Student: The target is the Gcv operon activator from Raoultella terrigena.

Target sequence: MKKTEQSAEREGWAESGLANDPPLRAVRAFEAIARLGSITLAAQELAISPSAVSHQLKVLEGYLQIPLTERQGRRLTLSLQGREYYRSIRAGV

Starting nanobody, numbered sequentially along the chain: QVQLVESGGGLVQAGGSLRLSCAVSGRTSSVNIVGWFRQAPGKEREFVAGINLYTGTTYVADSAKGRFTISRDNAKNSVYLQMDSLKPEDTALYYCAAIRRGRISTVDDPEFYEYWGQGTQVTVSS

Predicted structure:
């Protein structure tokens, strides 16, 4: 569980540290891919190209140091870690 | 298994309208995207429009924008393609197709579509 709700613990945090935040654009791209099941539909929703969506997914994987997708032949699906991460960002919304 | 059956094709004058239907049956929960494709004689299969069955999100090819509308009726397990302002260039065999749920796809790429209907002919006369 993330830190307790005690005020003393919150006072010690440097919450302005933007370098520690996941890249918002990449998280948005991943969320749209997972929800819509399609890079094309995600690109349309986000008003960017499909290649930019794919790039943002790779950016997020690099930031998290985990695979969010897995490929077997032509099949691309969410990895186990990708499904877990998707659940976590939906719950924190 | 999923079965797709198209209907609603026919002969129509240029400027006219048709509504195509795609009835989806079998394990309908196993698919999440339905797309319409068309193929004219001697040409490659071309994406027309697609829809996510759960979110209702649509994607329409540039050649069809402003003229064709894709929609769904989940109660009837059906997807529709309303085609307005038809042109002779729209003459083709029209197929509906579906993508398995759980795939990360490109909606306009026919290689992602695992299930295909038999097609319905649309002929637009001058």
């Amino acid at each position: 569980m993330k830190k307790t709700e005690q005020s003393a613990e919150r006072e010690g945090w440097a919450e302005s540290g933007l370098a520690n935040d996941p890249p918002l654009r990449a998280v948005r791209a991943f969320e749209a891919i997972a929800r819509l099941g399609s890079i094309t539909l995600a690109a349309q929703e986000l008003a960017i190209s499909p290649s930019a969506v794919s790039h943002q997914l790779k950016v997020l994987e690099g930031y998290l140091q985990i695979p969010l997708t897995e490929r077997q032949g032509r099949r691309l699906t969410l990895s186990l870690q990708g499904r877990e991460y998707y659940r976590s960002i939906r719950a924190g919304v | 298994q999923v079965q797709l059956v198209e209907s609603g094709g026919g002969l129509v004058q240029a400027g006219g309208s048709l509504r195509l239907s795609c009835a989806v049956s079998g394990r309908t929960s196993s698919v999440n995207i339905v797309g319409w494709f068309r193929q004219a004689p001697g040409k490659e299969r071309e994406f027309v429009a697609g829809i996510n069955l759960y979110t209702g999100t649509t994607y329409v090819a540039d050649s069809a924008k402003g003229r064709f509308t894709i929609s769904r009726d989940n109660a009837k397990n059906s997807v529709y393609l309303q085609m307005d302002s038809l042109k002779p260039e729209d003459t083709a065999l029209y197929y509906c197709a579906a993508i398995r749920r759980g795939r990360i796809s490109t909606v306009d790429d026919p290689e992602f579509y695992e299930y295909w209907g038999q097609g319905t002919q649309v002929t637009v006369s001058s």

All structures and outcomes here are computed predictions, with no experimental check.

What happens with Y59R in the binder's CDR2 and D109N in its CDR3?

Tutor: The pair is expected to hurt badly, so the starting design remains the baseline. Y59 rests against the target's T40, L41 and Q44, while D109 has no stable contact. The variant cannot be placed on the target with confidence. Trading an aromatic ring for a flexible, charged chain may spoil that packing, but the two mutations cannot be separated.

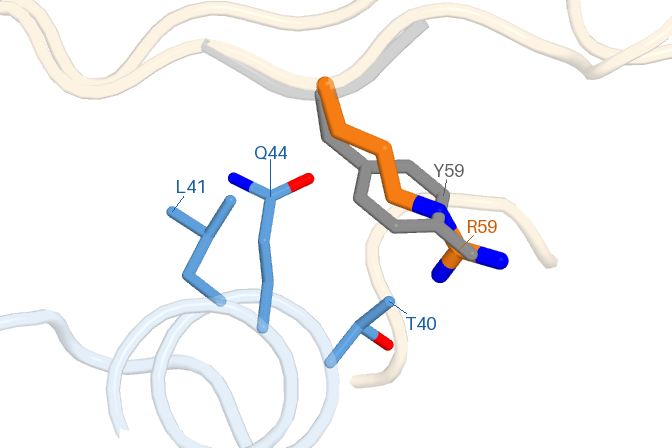
Y59R is overlaid on the baseline pose near target T40, L41 and Q44, with the old side chain gray, the new one orange and target residues blue. Each close-up shows one of several predicted models, with close polar atoms joined by dashes; the text follows the consensus of the predictions, so the two can differ.

Student: What about the binder's I33L, in CDR1, with D109G?

Tutor: This is expected to hurt severely, and neither is kept. The binder's I33 only grazes target L36, G37, S38 and L41, and the variant has no reliable pose. Such sparse contacts don't explain the loss. Both variants so far remove D109, which might support the loop's shape, but each has another mutation too.

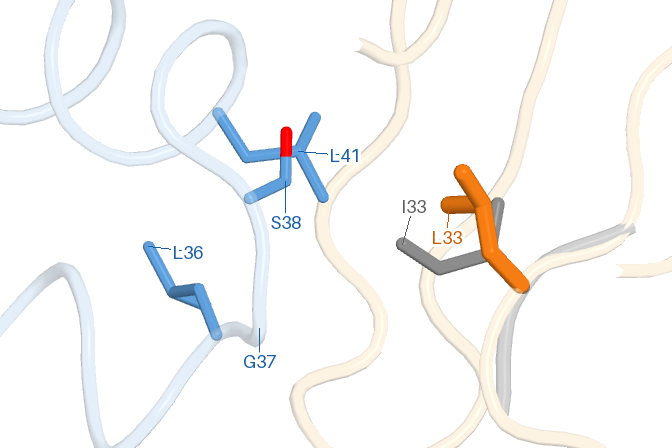
Binder I33L is overlaid on the baseline pose beside target L36, G37, S38 and L41.

Student: And T57S in CDR2, with T106Y and P110K in CDR3?

Tutor: These are expected to help, and all three enter the baseline. T106 only brushes target S38 and T40, whereas Y106 lies against I39 and P50 and hydrogen-bonds to S54. The binder's D108 also gains a hydrogen bond to target T40. In exchange, S57 has less contact with target L36 than threonine does, and Y59 loses L41. Position 110 makes no lasting contact either way. Tyrosine's reach, with a ring for packing and a hydroxyl for bonding, is a plausible source of the gain, though it is not isolated.

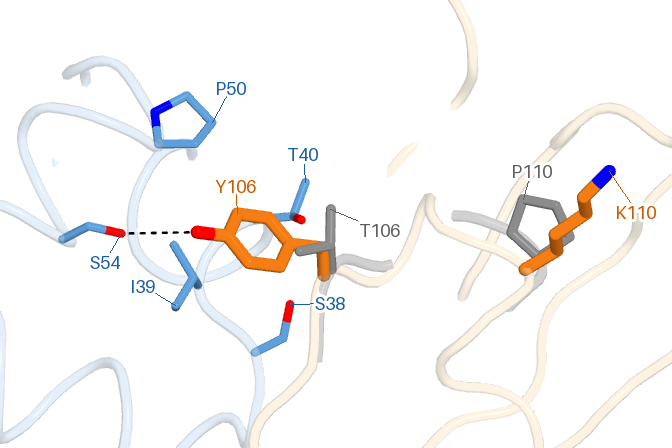
T106Y and P110K are shown with target S38, I39, T40, P50 and S54.

Student: How does binder I33W fare with R103L in CDR3?

Tutor: It is expected to hurt a great deal, and the baseline stands. L103 still lies against target R75, without arginine's like charge, and both W33 and Y59 pick up target L41. However, the binder's N52 loses its hydrogen bond to the backbone of target L36, and T55 loses its packing there. The bulky tryptophan may be nudging CDR2 away.

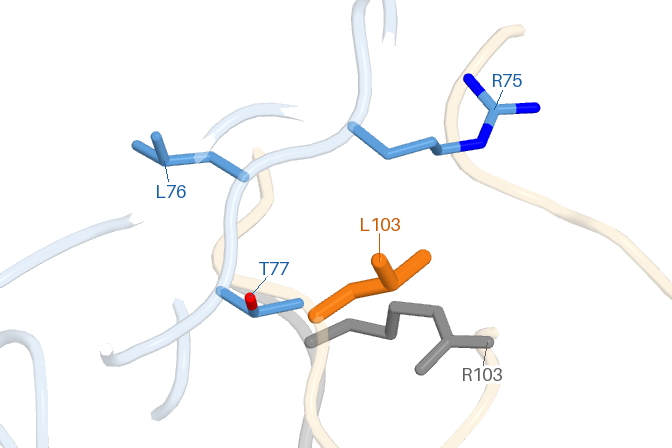
R103L is shown with target R75, L76 and T77.

Student: Suppose the binder takes I33D and, in CDR3, I104N.

Tutor: Both are dropped, as they are expected to hurt heavily. The binder's I104 nestles among the target's I33, I39, T69, L76, T77 and L78, and forms a backbone hydrogen bond with L76. No dependable pose emerges for the variant. Asparagine probably suits that largely hydrophobic pocket poorly, though a charge at the binder's lightly touching position 33 may contribute.

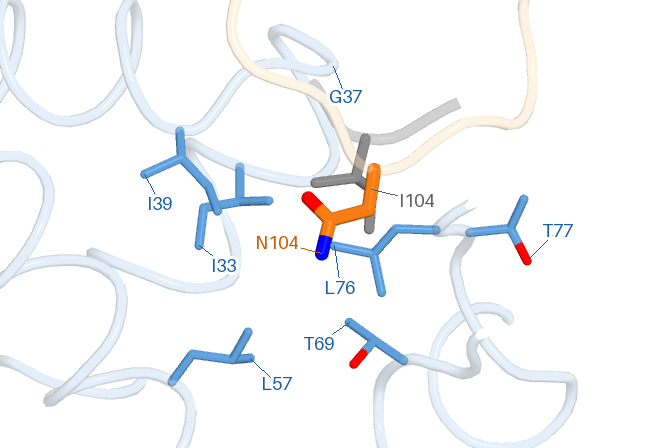
I104N is overlaid on the baseline pose among target I33, G37, I39, L57, T69, L76 and T77.

Student: What do V107A, F112Y and E114D do in CDR3?

Tutor: They are expected to make little difference, so none is adopted. A107 keeps valine's backbone hydrogen bonds to target S38 and T40 but loses its packing against T40 and L41. Meanwhile D108 settles against T40, Y112 newly grazes target R74, and D114 forms a salt bridge with target R75, which E114 only brushes. Gains and losses may cancel.

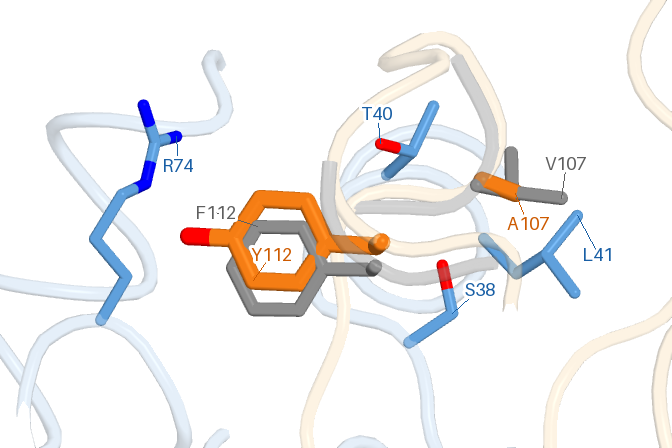
V107A and F112Y are shown with target S38, T40, L41 and R74.

Student: How about Y59F with R103K?

Tutor: That combination is expected to hurt, and it is set aside. F59 meets target T40 and Q44 just as tyrosine does, and K103, like arginine, puts a positive charge against target R75. The contacts leave the decline unexplained.

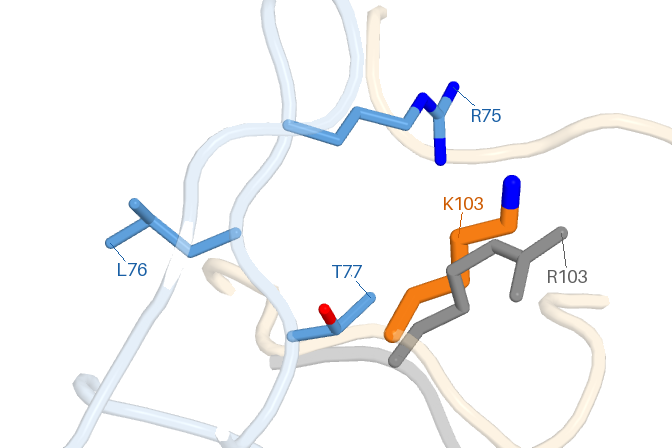
R103K is shown beside target R75, L76 and T77.

Student: And T58S in CDR2 with V107I?

Tutor: The two are expected to help, and they join the baseline. S58 retains the backbone hydrogen bond to target Q44. I107 retains the backbone bonds to target S38 and T40 and the packing against T40 and L41. Isoleucine's extra carbon might fit more snugly, but with the same partners throughout, neither mutation can claim the credit.

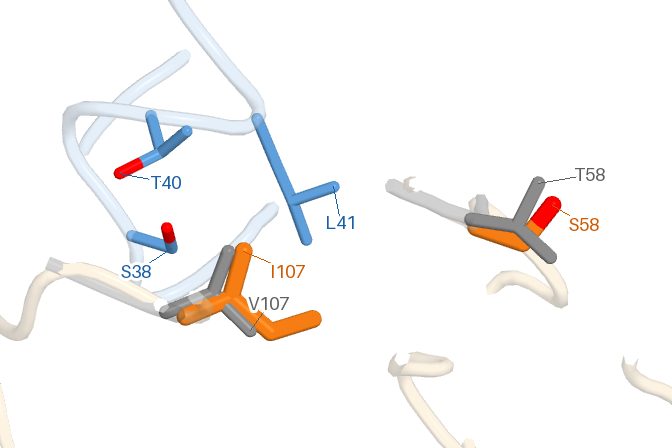
V107I and T58S are shown with target S38, T40 and L41.

Student: What follows from S58V plus S105Y in CDR3?

Tutor: They are expected to hurt sharply and are not carried forward. In the baseline, S58 bonds to target Q44 through its backbone. S105 makes backbone hydrogen bonds with target G37 and I39, plus another bond to the G37 backbone. The variant's placement is uncertain. Serine lies so close to the target's main chain that a tyrosine probably has no room, although V58 could share the blame.

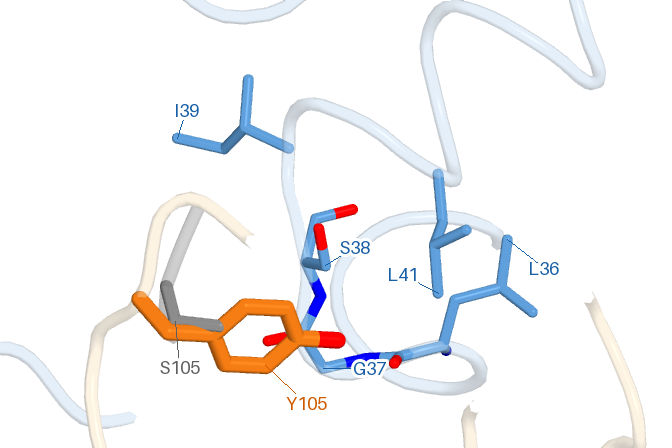
S105Y is overlaid on the baseline pose near target L36, G37, S38, I39 and L41.

Student: What about Y106L, D108Y and E114K, all in CDR3?

Tutor: Together they are expected to hurt greatly, leaving the baseline unchanged. No convincing pose is found. Leucine cannot supply Y106's hydrogen bond to target S54, and a bulky ring replaces the aspartate that bonds to target T40. E114 has no persistent contact in this baseline, but lysine could be repelled by the target's R75. Any of these might matter.

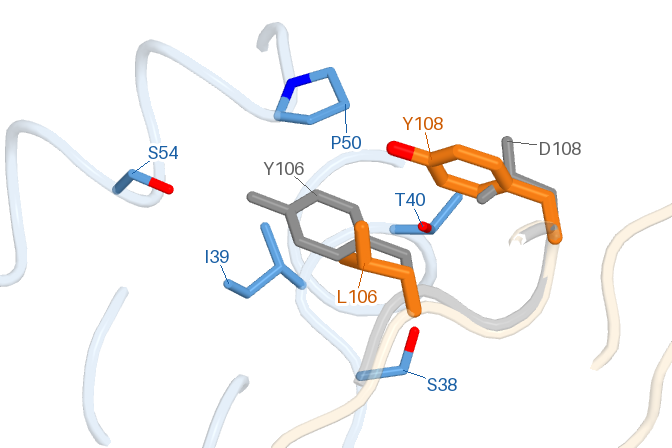
Y106L and D108Y are overlaid on the baseline pose with target S38, I39, T40, P50 and S54.

Student: And R103G with I107V?

Tutor: These are expected to neither help nor hurt, so the baseline holds. Glycine gives up the packing against target R75, along with the like charge, and only skims target G37, R75, L76 and T77. V107 keeps isoleucine's contacts, while I104 loses target L78. The arginine at 103 appears dispensable, perhaps because repulsion offsets its packing.

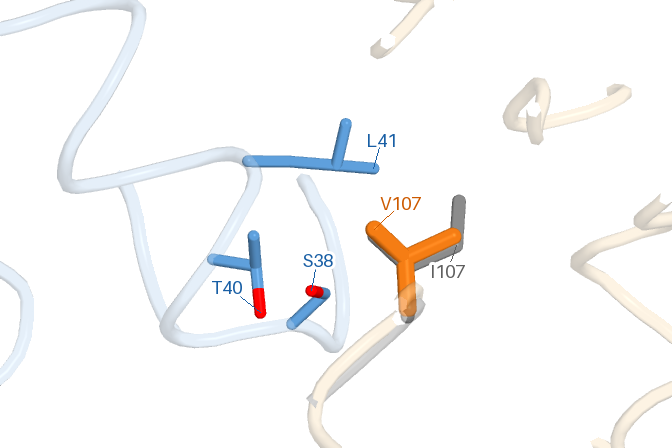
I107V is shown with target S38, T40 and L41.

Student: What comes of Y54D in CDR2 with F112Y?

Tutor: This variant is expected to help and becomes the baseline. Position 54 has no stable contact before or after, and Y112 merely grazes target R75, where phenylalanine has no regular partner. That hardly accounts for the gain. Added negative charge might suit a target bearing several arginines, but that is conjecture.

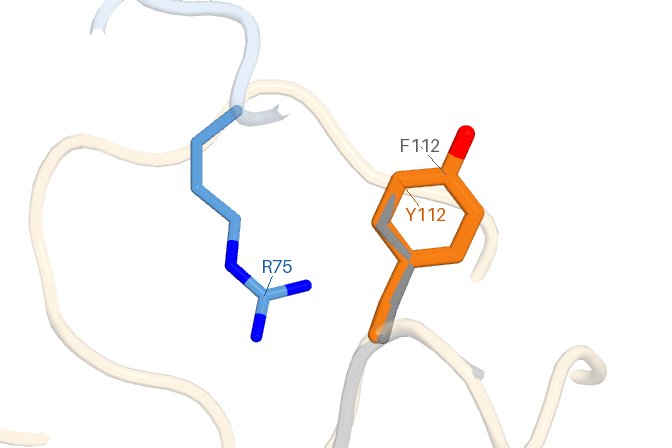
F112Y is shown beside target R75.

Student: What if S57T and I107V restore those two starting residues?

Tutor: The expected effect is about neutral, and S57 and I107 stay. T57 regains the packing against target L36 that serine largely lacks, and V107 keeps the same contacts with target S38, T40 and L41. Valine at 107 has now appeared in two neutral variants, suggesting that it serves about as well as isoleucine.

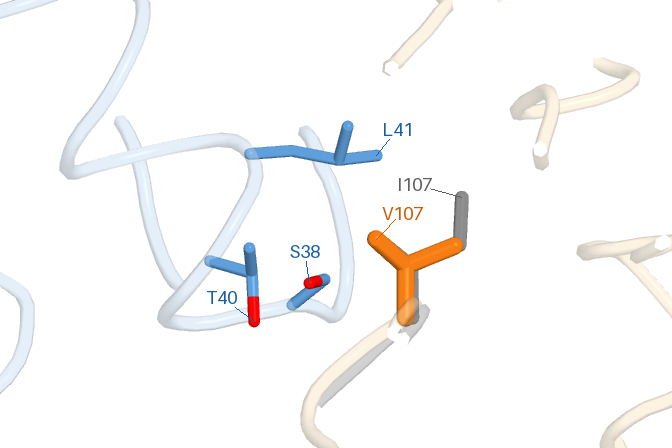
I107V is shown against target S38, T40 and L41.

Student: How do S58L, and G102V and E114F in CDR3, turn out?

Tutor: They are expected to hurt badly, and all are discarded. The variant has no trustworthy pose. In the baseline, S58 bonds to target Q44, G102 lightly touches target L76, T77 and L78, and E114 now forms a salt bridge with target R75. Phenylalanine cannot make that bridge, and valine may crowd or stiffen the loop, but the effects are entangled.

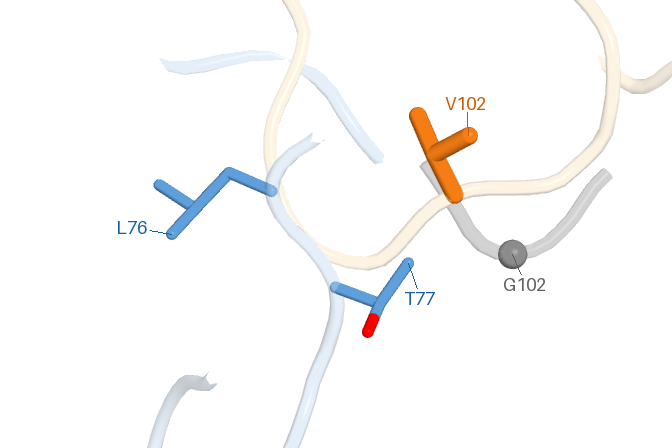
G102V is overlaid on the baseline pose near target L76 and T77.

Student: And binder I33V with G102D?

Tutor: The pair is expected to hurt, so the baseline carries on. The shorter V33 loses the faint contacts with target L36, G37 and S38. D102 still skims target L76 and T77 but no longer L78. These small losses explain little, though glycine's flexibility or isoleucine's bulk may help position CDR3.

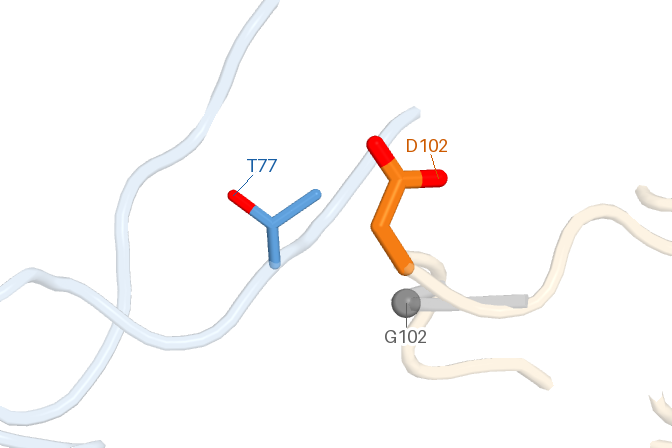
G102D is shown next to target T77.

Student: What about R103K, I104D and S105D?

Tutor: These are expected to hurt severely and are left out. The variant cannot be confidently positioned. Lysine keeps the like charge near target R75. D104 would bury a charge in the pocket that isoleucine fills, and D105 would put another beside the backbone of target G37 and I39. Stripping water from those carboxylates is probably costly.

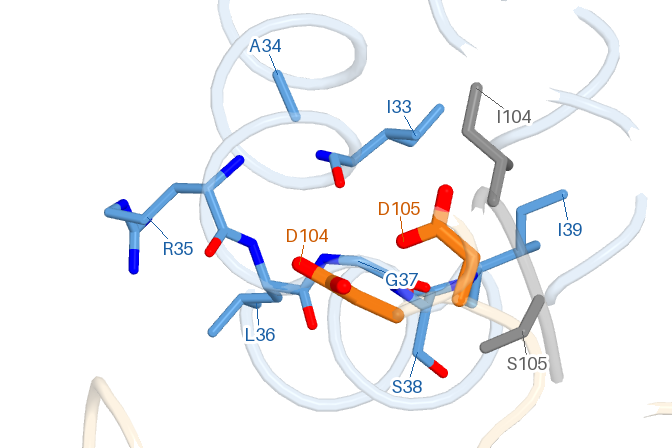
I104D and S105D are overlaid on the baseline pose with target I33, A34, R35, L36, G37, S38 and I39.

Student: And I107P, K110P and E114D?

Tutor: They are expected to hurt heavily, and none is retained. Again there is no reliable pose. Proline lacks a backbone NH, so it could disrupt position 107's hydrogen bonds to target S38 and T40. It is the likeliest cause, since P110, away from the interface, is the starting residue, and D114 can bridge to target R75 as E114 does. Still, it is not tested alone.

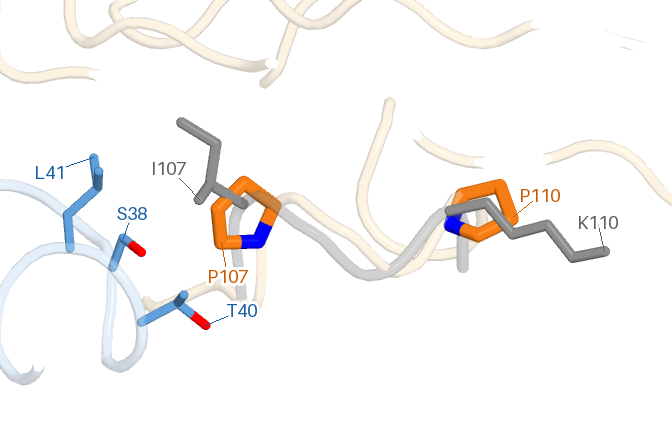
I107P and K110P are overlaid on the baseline pose with target S38, T40 and L41.

Student: Which design comes out best overall?

Tutor: The baseline carrying Y54D, T57S, T58S, T106Y, V107I, P110K and F112Y. It is predicted to be far better than the start, with a confidently modelled interface.

Its sequence: QVQLVESGGGLVQAGGSLRLSCAVSGRTSSVNIVGWFRQAPGKEREFVAGINLDTGSSYVADSAKGRFTISRDNAKNSVYLQMDSLKPEDTALYYCAAIRRGRISYIDDKEYYEYWGQGTQVTVSS

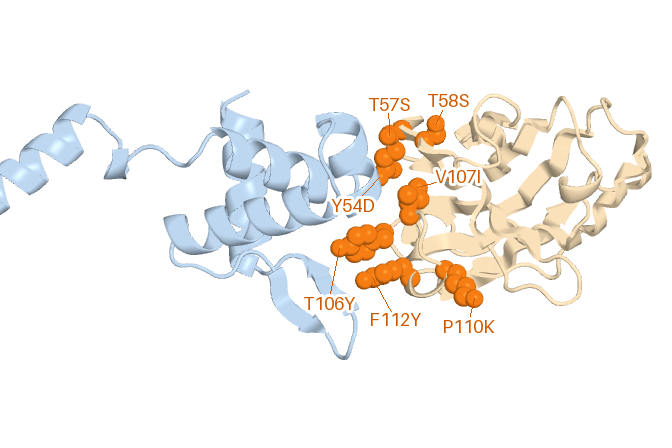
The final complex shows the target in pale blue, the binder in pale orange and the side chains that differ from the start as orange spheres.

Student: So what does this target want from a binder?

Tutor: The predictions favor a CDR3 that hydrogen-bonds along the target's backbone around G37 to T40 and at L76. They favor hydrophobic I104 in the pocket lined by target I33, I39 and L76, small S105 beside it, tyrosine at 106 against target I39, and valine or isoleucine at 107 over target T40 and L41. Acidic side chains suit position 108, by target T40, and 114, by target R75. In CDR2, N52 and T55 hold target L36, while small S58 and aromatic Y59 meet target Q44.

The predictions disfavor polar or charged residues at 104, bulk or charge at 105, proline at 107 and larger hydrophobic residues at 58. Variants replacing the binder's I33, G102 or D109 also fare worse, despite those residues' slight or absent contacts. Every variant combines mutations, so these preferences for single positions remain inferences.